Designing a nanobody against the ribonuclease P protein component

The target is the protein component of ribonuclease P, the enzyme that trims the 5′ leader from precursor tRNAs. The binder is a 122-residue nanobody, numbered sequentially along its chain rather than by an antibody scheme.

Target sequence: MQSRFRLSEDKRFAEIHREGLSVANRLLVVRVLKNDLSHNRYAFMVSKRLGNAVTRNRIRRRLREVVRNTRLRNGWDAVFIVRKGAESADFGALRQSARNVLSRANILDKDSEKETL

Starting nanobody: QVQLQESGGGLVQAGGSLRLSCAVSGSIVSNYTMDWYRQAPGKQRELVASLGRNGYSVYADSVKGRFTITRDNAKNTVYLQMNSLKPEDTAVYYCHAERLIGRRSSDSEKYWGQGTQVTVSS

Structure prediction before any mutation:
């Protein structure tokens, strides 16, 4: 993921934790907060309890692919918090979980055609 | 031409209620994600509530449980019901409509109302 789309600043994480809108399902929590940029930024928080580095990096890559291939409203910072069970989910299940929380947070538009690769 | 007109603002005592309306003309309200923002003097505009085309509503933590966003498609209008109002809710409230343009682009149509003042006295 290009660095301009990456959240990495501790102060911003604290703001998102404190002030962000939160939506959850079985596999994911997403916290979103409006930014003043023309693009979105993402973080994918995968606990060490979900597996080794290979497993955790696979989950991150899949989630990055979902956000890259989904038409989303711009100008949002989004933190995905990956829950227990995601390490055993196939890509389709993880994709549907991510799209569900993004849709319920009103970041993913109902008629997004990009998700139908 | 799409236009948004807010109404229902005013002066109310703390603990009171107001209902804001956002009448949409020039298009169908259900085609848009409809948001309410607010801006207090000297502060940045902040999202208060959002209602998606899919019918999901989401709220800022500061208003959750007190504010409710709804849509009436027959009247082409979005509402913000504001209960248990606090002085901290004092702001100009703006209606916002957004939809993505085309099938493969992140470009969007965005429209703003002129705002309605809400003042909550203690």
């Amino acid at each position: 993921m290009q660095s301009r789309f990456r959240l990495s600043e501790d102060k911003r994480f604290a703001e998102i934790h404190r002030e962000g809108l939160s939506v959850a399902n079985r596999l994911l929590v997403v916290r979103v907060l409006k930014n003043d940029l023309s693009h979105n930024r993402y973080a994918f928080m995968v606990s060490k309890r979900l597996g080794n580095a290979v497993t955790r990096n696979r989950i991150r890559r899949r989630l990055r692919e979902v956000v890259r291939n989904t038409r989303l409203r711009n100008g949002w910072d989004a933190v995905f918090i990956v829950r227990k069970g995601a390490e055993s989910a196939d890509f389709g299940a993880l994709r549907q979980s991510a799209r569900n929380v993004l849709s319920r947070a009103n970041i993913l538009d109902k008629d997004s055609e990009k998700e139908t690769l | 031409q799409v236009q948004l007109q807010e109404s229902g603002g005013g002066l109310v005592q703390a603990g009171g209620s107001l209902r804001l309306s956002c009448a949409v003309s020039g298009s169908i309200v259900s085609n848009y994600t409809m948001d309410w923002y607010r801006q207090a003097p000297g502060k940045q505009r902040e999202l208060v509530a959002s209602l998606g085309r899919n019918g999901y509503s989401v709220y800022a933590d500061s208003v959750k449980g007190r504010f409710t966003i709804t849509r009436d498609n027959a009247k082409n209008t979005v509402y913000l019901q504001m209960n248990s109002l606090k002085p901290e809710d004092t702001a100009v409230y703006y209606c916002h409509a957004e939809r993505l343009i085309g099938r493969r682009s992140s470009d969007s149509e965005k429209y703003w109302g002129q705002g309605t003042q809400v003042t909550v006295s203690s």

The site combines a basic target loop containing R71 and R73, a helix end and loop running from S103 to D111, and the strand residues L21 and W76. At the start, binder T33, D35 and E98 gather around target R73, CDR3 runs past R71, CDR2 lies along S103 to D111, and framework L47 rests on L21 and W76.

Every structure here, and every gain, loss or tie, is computed rather than measured. Each design is made from the running best and compared with it, and substitutions always refer to the binder.

1. Swapped into the starting nanobody, E98D is predicted to boost binding. Like the glutamate, this CDR3 aspartate packs against target R73 and forms a salt bridge with it, while binder K110 gains a hydrogen bond to target N74. The shorter side chain may hold the same charge pair with less flexibility. E98D is carried forward.

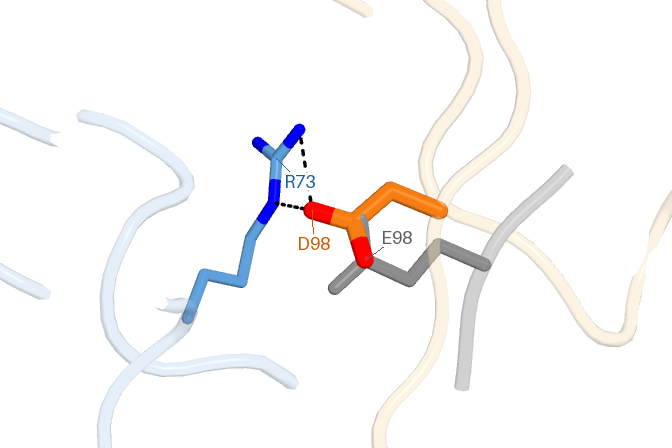
E98D beside target R73, with the old side chain in gray, the new one in orange and target residues in blue. Throughout, dashed lines are the polar contacts of just the one model drawn; only those that persist from model to model count as bonds in the text.

2. For L100N, the prediction is reduced binding. The CDR3 leucine lies against target R71, whereas asparagine contacts target D109 and hydrogen-bonds to it. Elsewhere, binder G52 gains a backbone hydrogen bond to target N106, and binder K110 loses its bond to N74. The new polar contacts apparently cannot replace a nonpolar side chain resting on the arginine. Leucine stays.

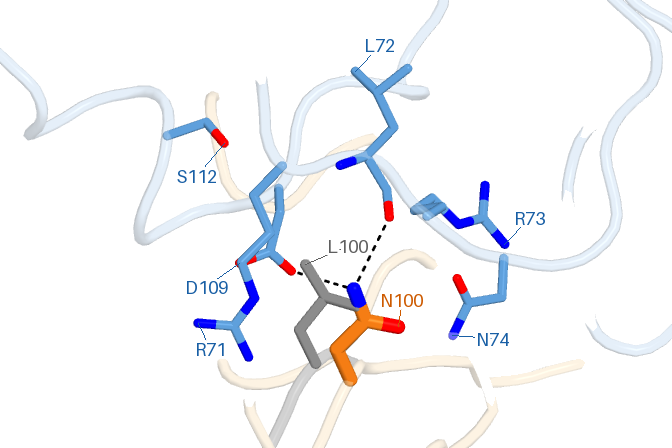
L100N among target R71, R73, N74 and D109.

3. The binder bearing T33V is expected to perform like the running best. Threonine and valine are similar in shape, and both pack against target R73 from CDR1. The threonine hydroxyl therefore seems to add little, and the substitution is not kept.

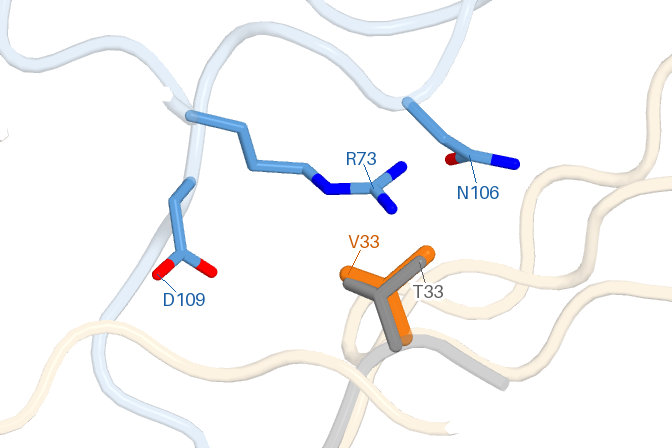
T33V with target R73, N106 and D109.

4. With R103K, the binder is modelled to engage the target as tightly as the running best does. The backbone of this CDR3 arginine hydrogen-bonds to target R71, but lysine only grazes that residue. Binder G52 picks up its bond to target N106, so either the changes offset each other or the lost bond matters little. Arginine remains.

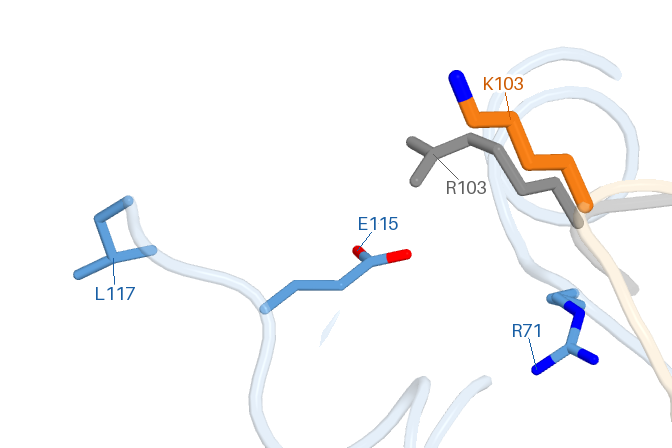
R103K with target R71, E115 and L117.

5. The computed affinity for S108L shows a large decline from the running best. This CDR3 serine makes only slight contact with target N74, yet with leucine the binder has no reliably predicted placement on the target. So small a contact does not explain the loss, although a bulky nonpolar group might disturb the loop's shape. Serine is retained.

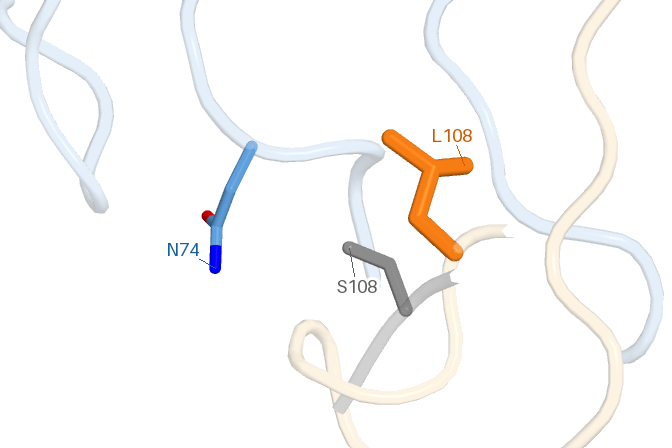
S108L near target N74.

6. Introduced into the running best, S106R leaves predicted binding about the same. The CDR3 serine just brushes target N74. Arginine hydrogen-bonds to the backbone of target T70 and uses its own backbone to bond to N74. Binder G52 gains its bond to target N106, while binder K110 loses its bond to N74. The added bonds bring no clear net benefit, and S106R is set aside.

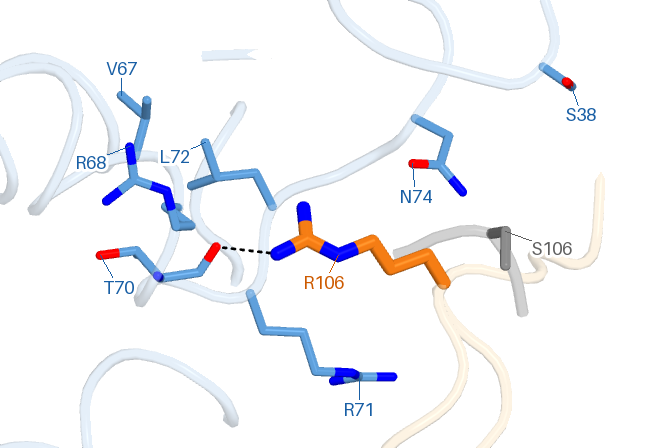
S106R with target T70, R71, N74 and their neighbors.

7. For S105N, the prediction is no real effect on binding. This CDR3 serine hydrogen-bonds to the backbone of target L72, and its own backbone bonds to N74. Asparagine makes neither bond and only skims T70, R71 and L72. These bonds may be worth little because water can satisfy the same groups. Serine stays.

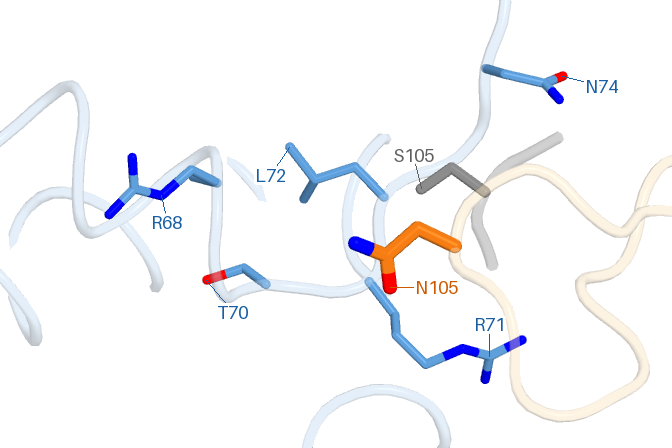
S105N with target T70, R71, L72 and N74.

8. The binder bearing G102D is predicted to underperform the running best by a wide margin. The CDR3 glycine makes a backbone hydrogen bond to target R71, while the aspartate design yields no trustworthy model of the complex. An acid near an arginine looks attractive, but its size or charge may be hard to accommodate at this point in the loop. G102D is dropped.

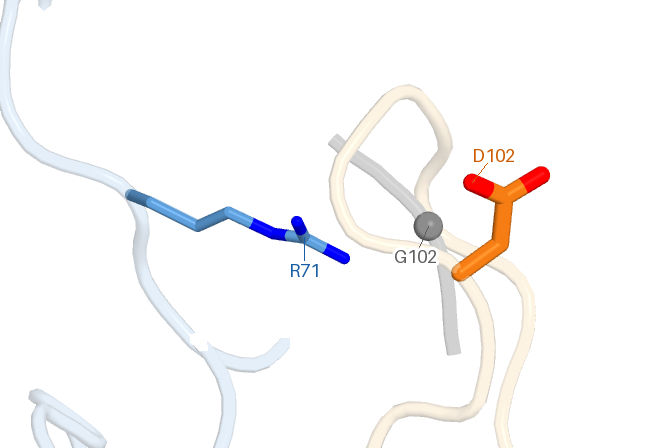
G102D beside target R71.

9. With K110Q, the binder is expected to hold the target about as tightly as the running best does. The CDR3 lysine hydrogen-bonds to target N74, whereas glutamine has only a glancing contact with K34. That bond appears dispensable, which makes it an unlikely source of the gain from E98D. Lysine is kept.

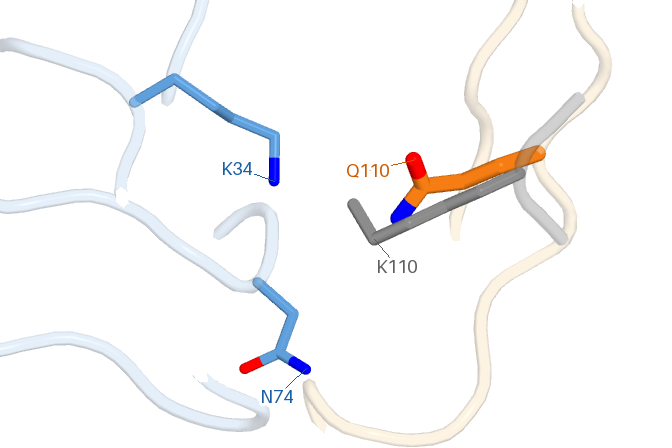
K110Q with target K34 and N74.

10. The computed affinity for Y56F shows no clear departure from the running best. In CDR2, both rings pack against target R104, and both backbones hydrogen-bond to target N106. Neither contact needs the tyrosine hydroxyl, which probably explains the tie. Tyrosine remains.

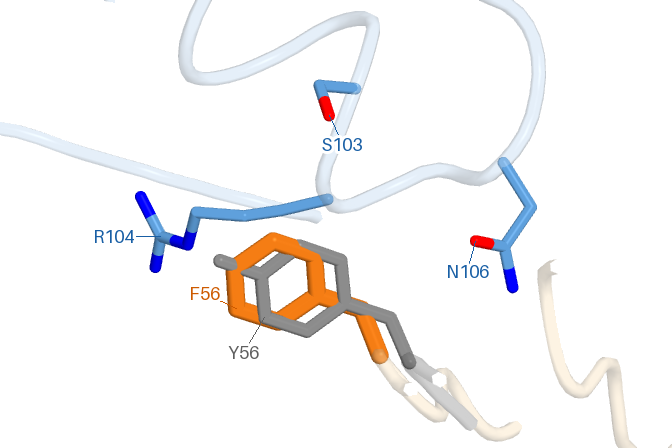
Y56F with target S103, R104 and N106.

11. Swapped into the running best, K110T is not predicted to alter binding appreciably. Threonine gives up the hydrogen bond to target N74 and finds no lasting contact of its own, and binder D98 stops packing against target R73. As with glutamine, the result suggests that the lysine contributes little. The running best is unchanged.

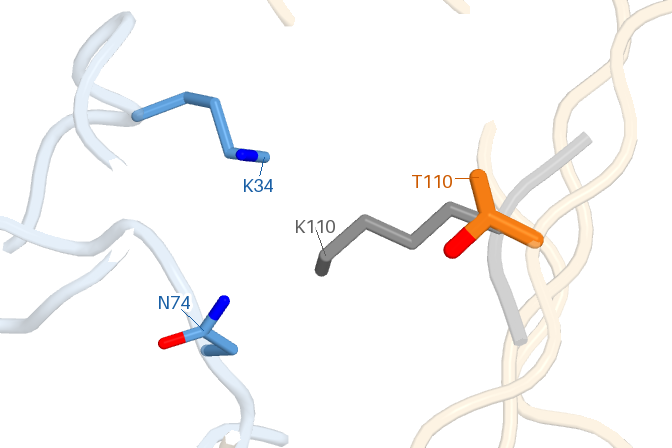
K110T with target K34 and N74.

12. For Y59F, the prediction is enhanced binding. This CDR2 position sits at the edge of the interface, where either ring makes only marginal contact with target L21. The contacts do not reveal why removing the hydroxyl helps. Y59F joins E98D in the running best.

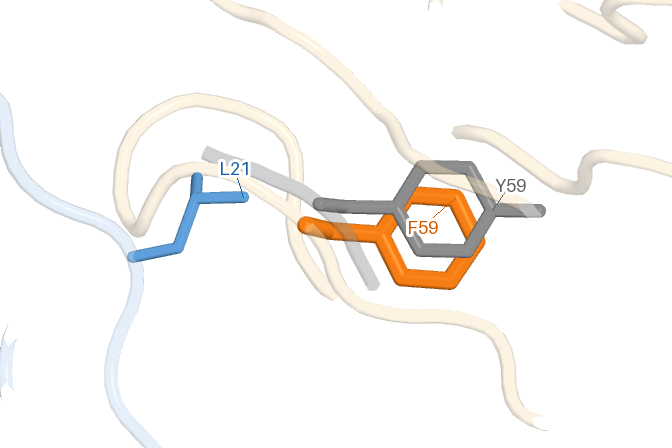
Y59F near target L21.

13. The binder bearing S50Q is expected to fall far short of the running best. This CDR2 serine hydrogen-bonds to target N106 through both its side chain and its backbone. With glutamine, no dependable binding arrangement emerges. A plausible reading is that the close fit against N106 leaves no room for a longer side chain, even a polar one. Serine stays.

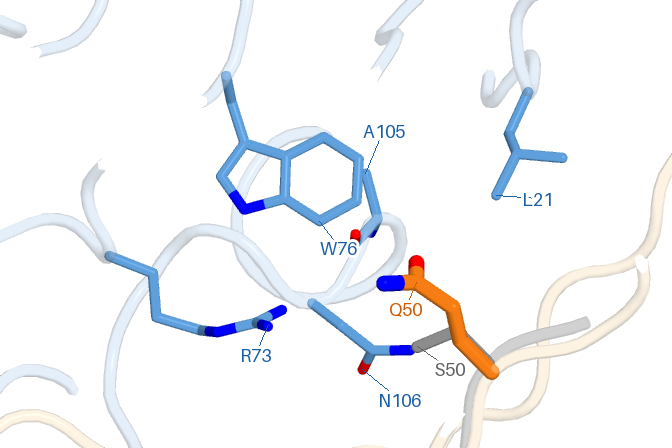
S50Q among target L21, R73, W76, A105 and N106.

14. With T33W, the binder is modelled to engage the target much more tightly than the running best does. Threonine packs only against target R73. Tryptophan packs against R73, N106 and D109 and hydrogen-bonds to the N106 backbone, while binder Y37 gains contact with target K34. Binder D98 loses its packing on R73, and binder S105 and K110 lose bonds to N74. The broad indole probably outweighs these losses by spanning two target loops, which neither threonine nor valine does. T33W is carried forward.

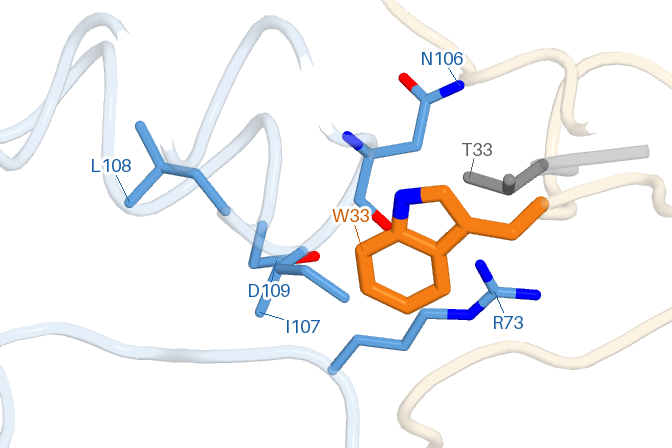
T33W with target R73 and N106 to D109.

15. The computed affinity for S106R, now alongside W33 and F59, stays level with the running best. Serine lightly touches target S38 and N74, and arginine forms a backbone hydrogen bond to N74. The long charged side chain thus seems tolerated but unrewarded in both settings, and it is not adopted.

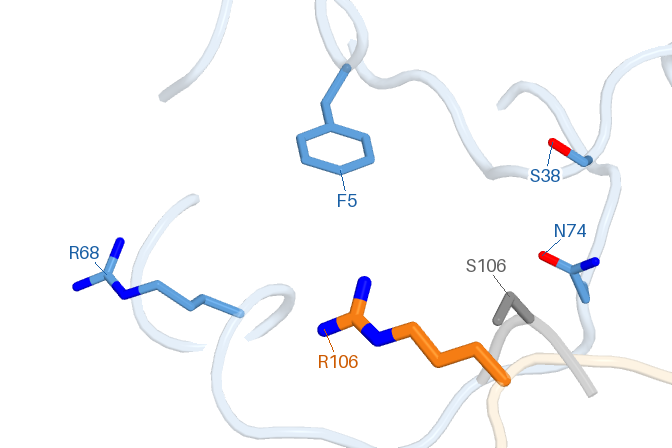
S106R with target F5, S38, R68 and N74.

16. Placed in the running best, W33Y is predicted to impair binding severely. Tyrosine still packs against target R73 and N106, but it loses the packing on D109 and hydrogen-bonds to the backbone of D109 instead of N106. Binder Y56 gains contact with target S103. An aromatic ring alone appears insufficient, and the indole's breadth and the position of its NH are the likely advantages. Tryptophan is retained.

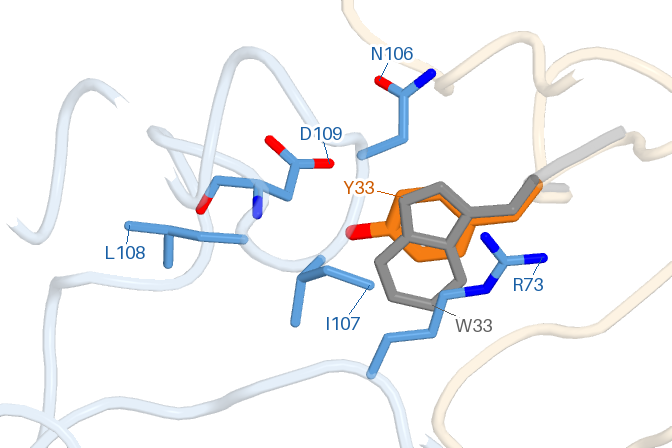
W33Y with target R73 and N106 to D109.

17. For G102S, the prediction is essentially unchanged binding. Serine preserves the backbone hydrogen bond to target R71, so glycine is not strictly required here. The earlier loss with aspartate more likely reflects charge or extra bulk, though that design lacked W33 and F59. Glycine stays.

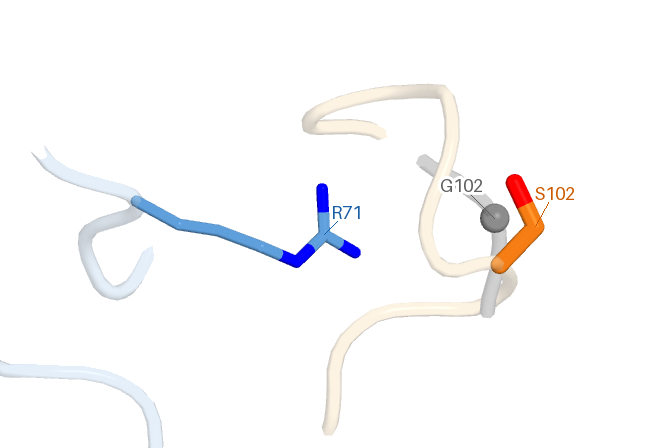
G102S beside target R71.

18. The binder bearing L51F is expected to perform on a par with the running best. Leucine and phenylalanine at this CDR2 position both make minimal contact with target N106, so the larger ring seems to offer the target no useful new surface. Leucine is kept.

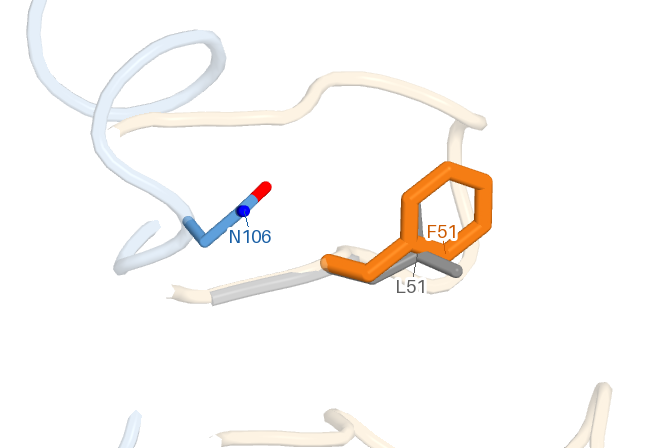
L51F near target N106.

The best design overall is design 14, which carries T33W/Y59F/E98D and is predicted to bind far better than the starting nanobody, with a confidently modelled interface.

Final nanobody: QVQLQESGGGLVQAGGSLRLSCAVSGSIVSNYWMDWYRQAPGKQRELVASLGRNGYSVFADSVKGRFTITRDNAKNTVYLQMNSLKPEDTAVYYCHADRLIGRRSSDSEKYWGQGTQVTVSS

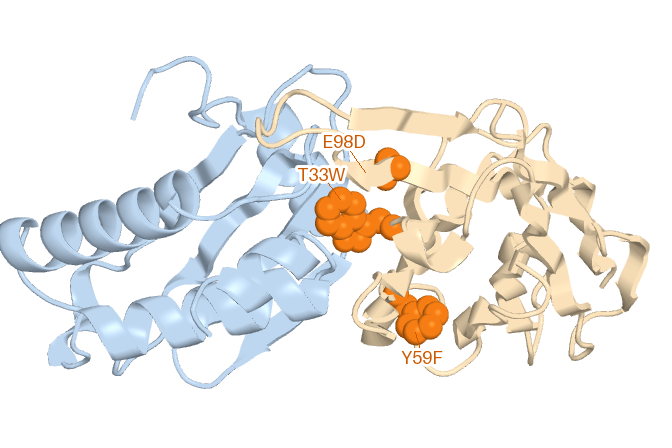
The final complex, with the target in pale blue, the binder in pale orange and the side chains that differ from the start as orange spheres.

Against this target, the predictions favor a binder that grips R73 and N106 together. Tryptophan at binder position 33 reaches both, and acids at 35 and 98 pair with R73, with aspartate preferred to glutamate at 98. A small serine at binder 50 hydrogen-bonds to N106, supported by the backbones of G52 and Y56. Binder 56 accepts either tyrosine or phenylalanine against target R104. Along target R71, the models favor nonpolar leucine at binder 100 and a small, neutral residue at 102. Phenylalanine is preferred at binder 59, for reasons the contacts leave open.

Other modelled contacts are untested by substitution. Binder L47 and V58 cover target L21, binder N54 hydrogen-bonds to target S103, and binder R53 and D61 form salt bridges with target D109 and R31, respectively.

The predictions argue against tyrosine in place of tryptophan at binder 33, glutamine at 50, asparagine at 100, aspartate at 102 and leucine at 108. They are largely indifferent to the substitutions tried at binder 51, 103, 105, 106 and 110, and show little reward for extra hydrogen bonds around target N74. What they favor most is close packing across R73, N106 and D109, secured by a hydrogen bond to the N106 backbone.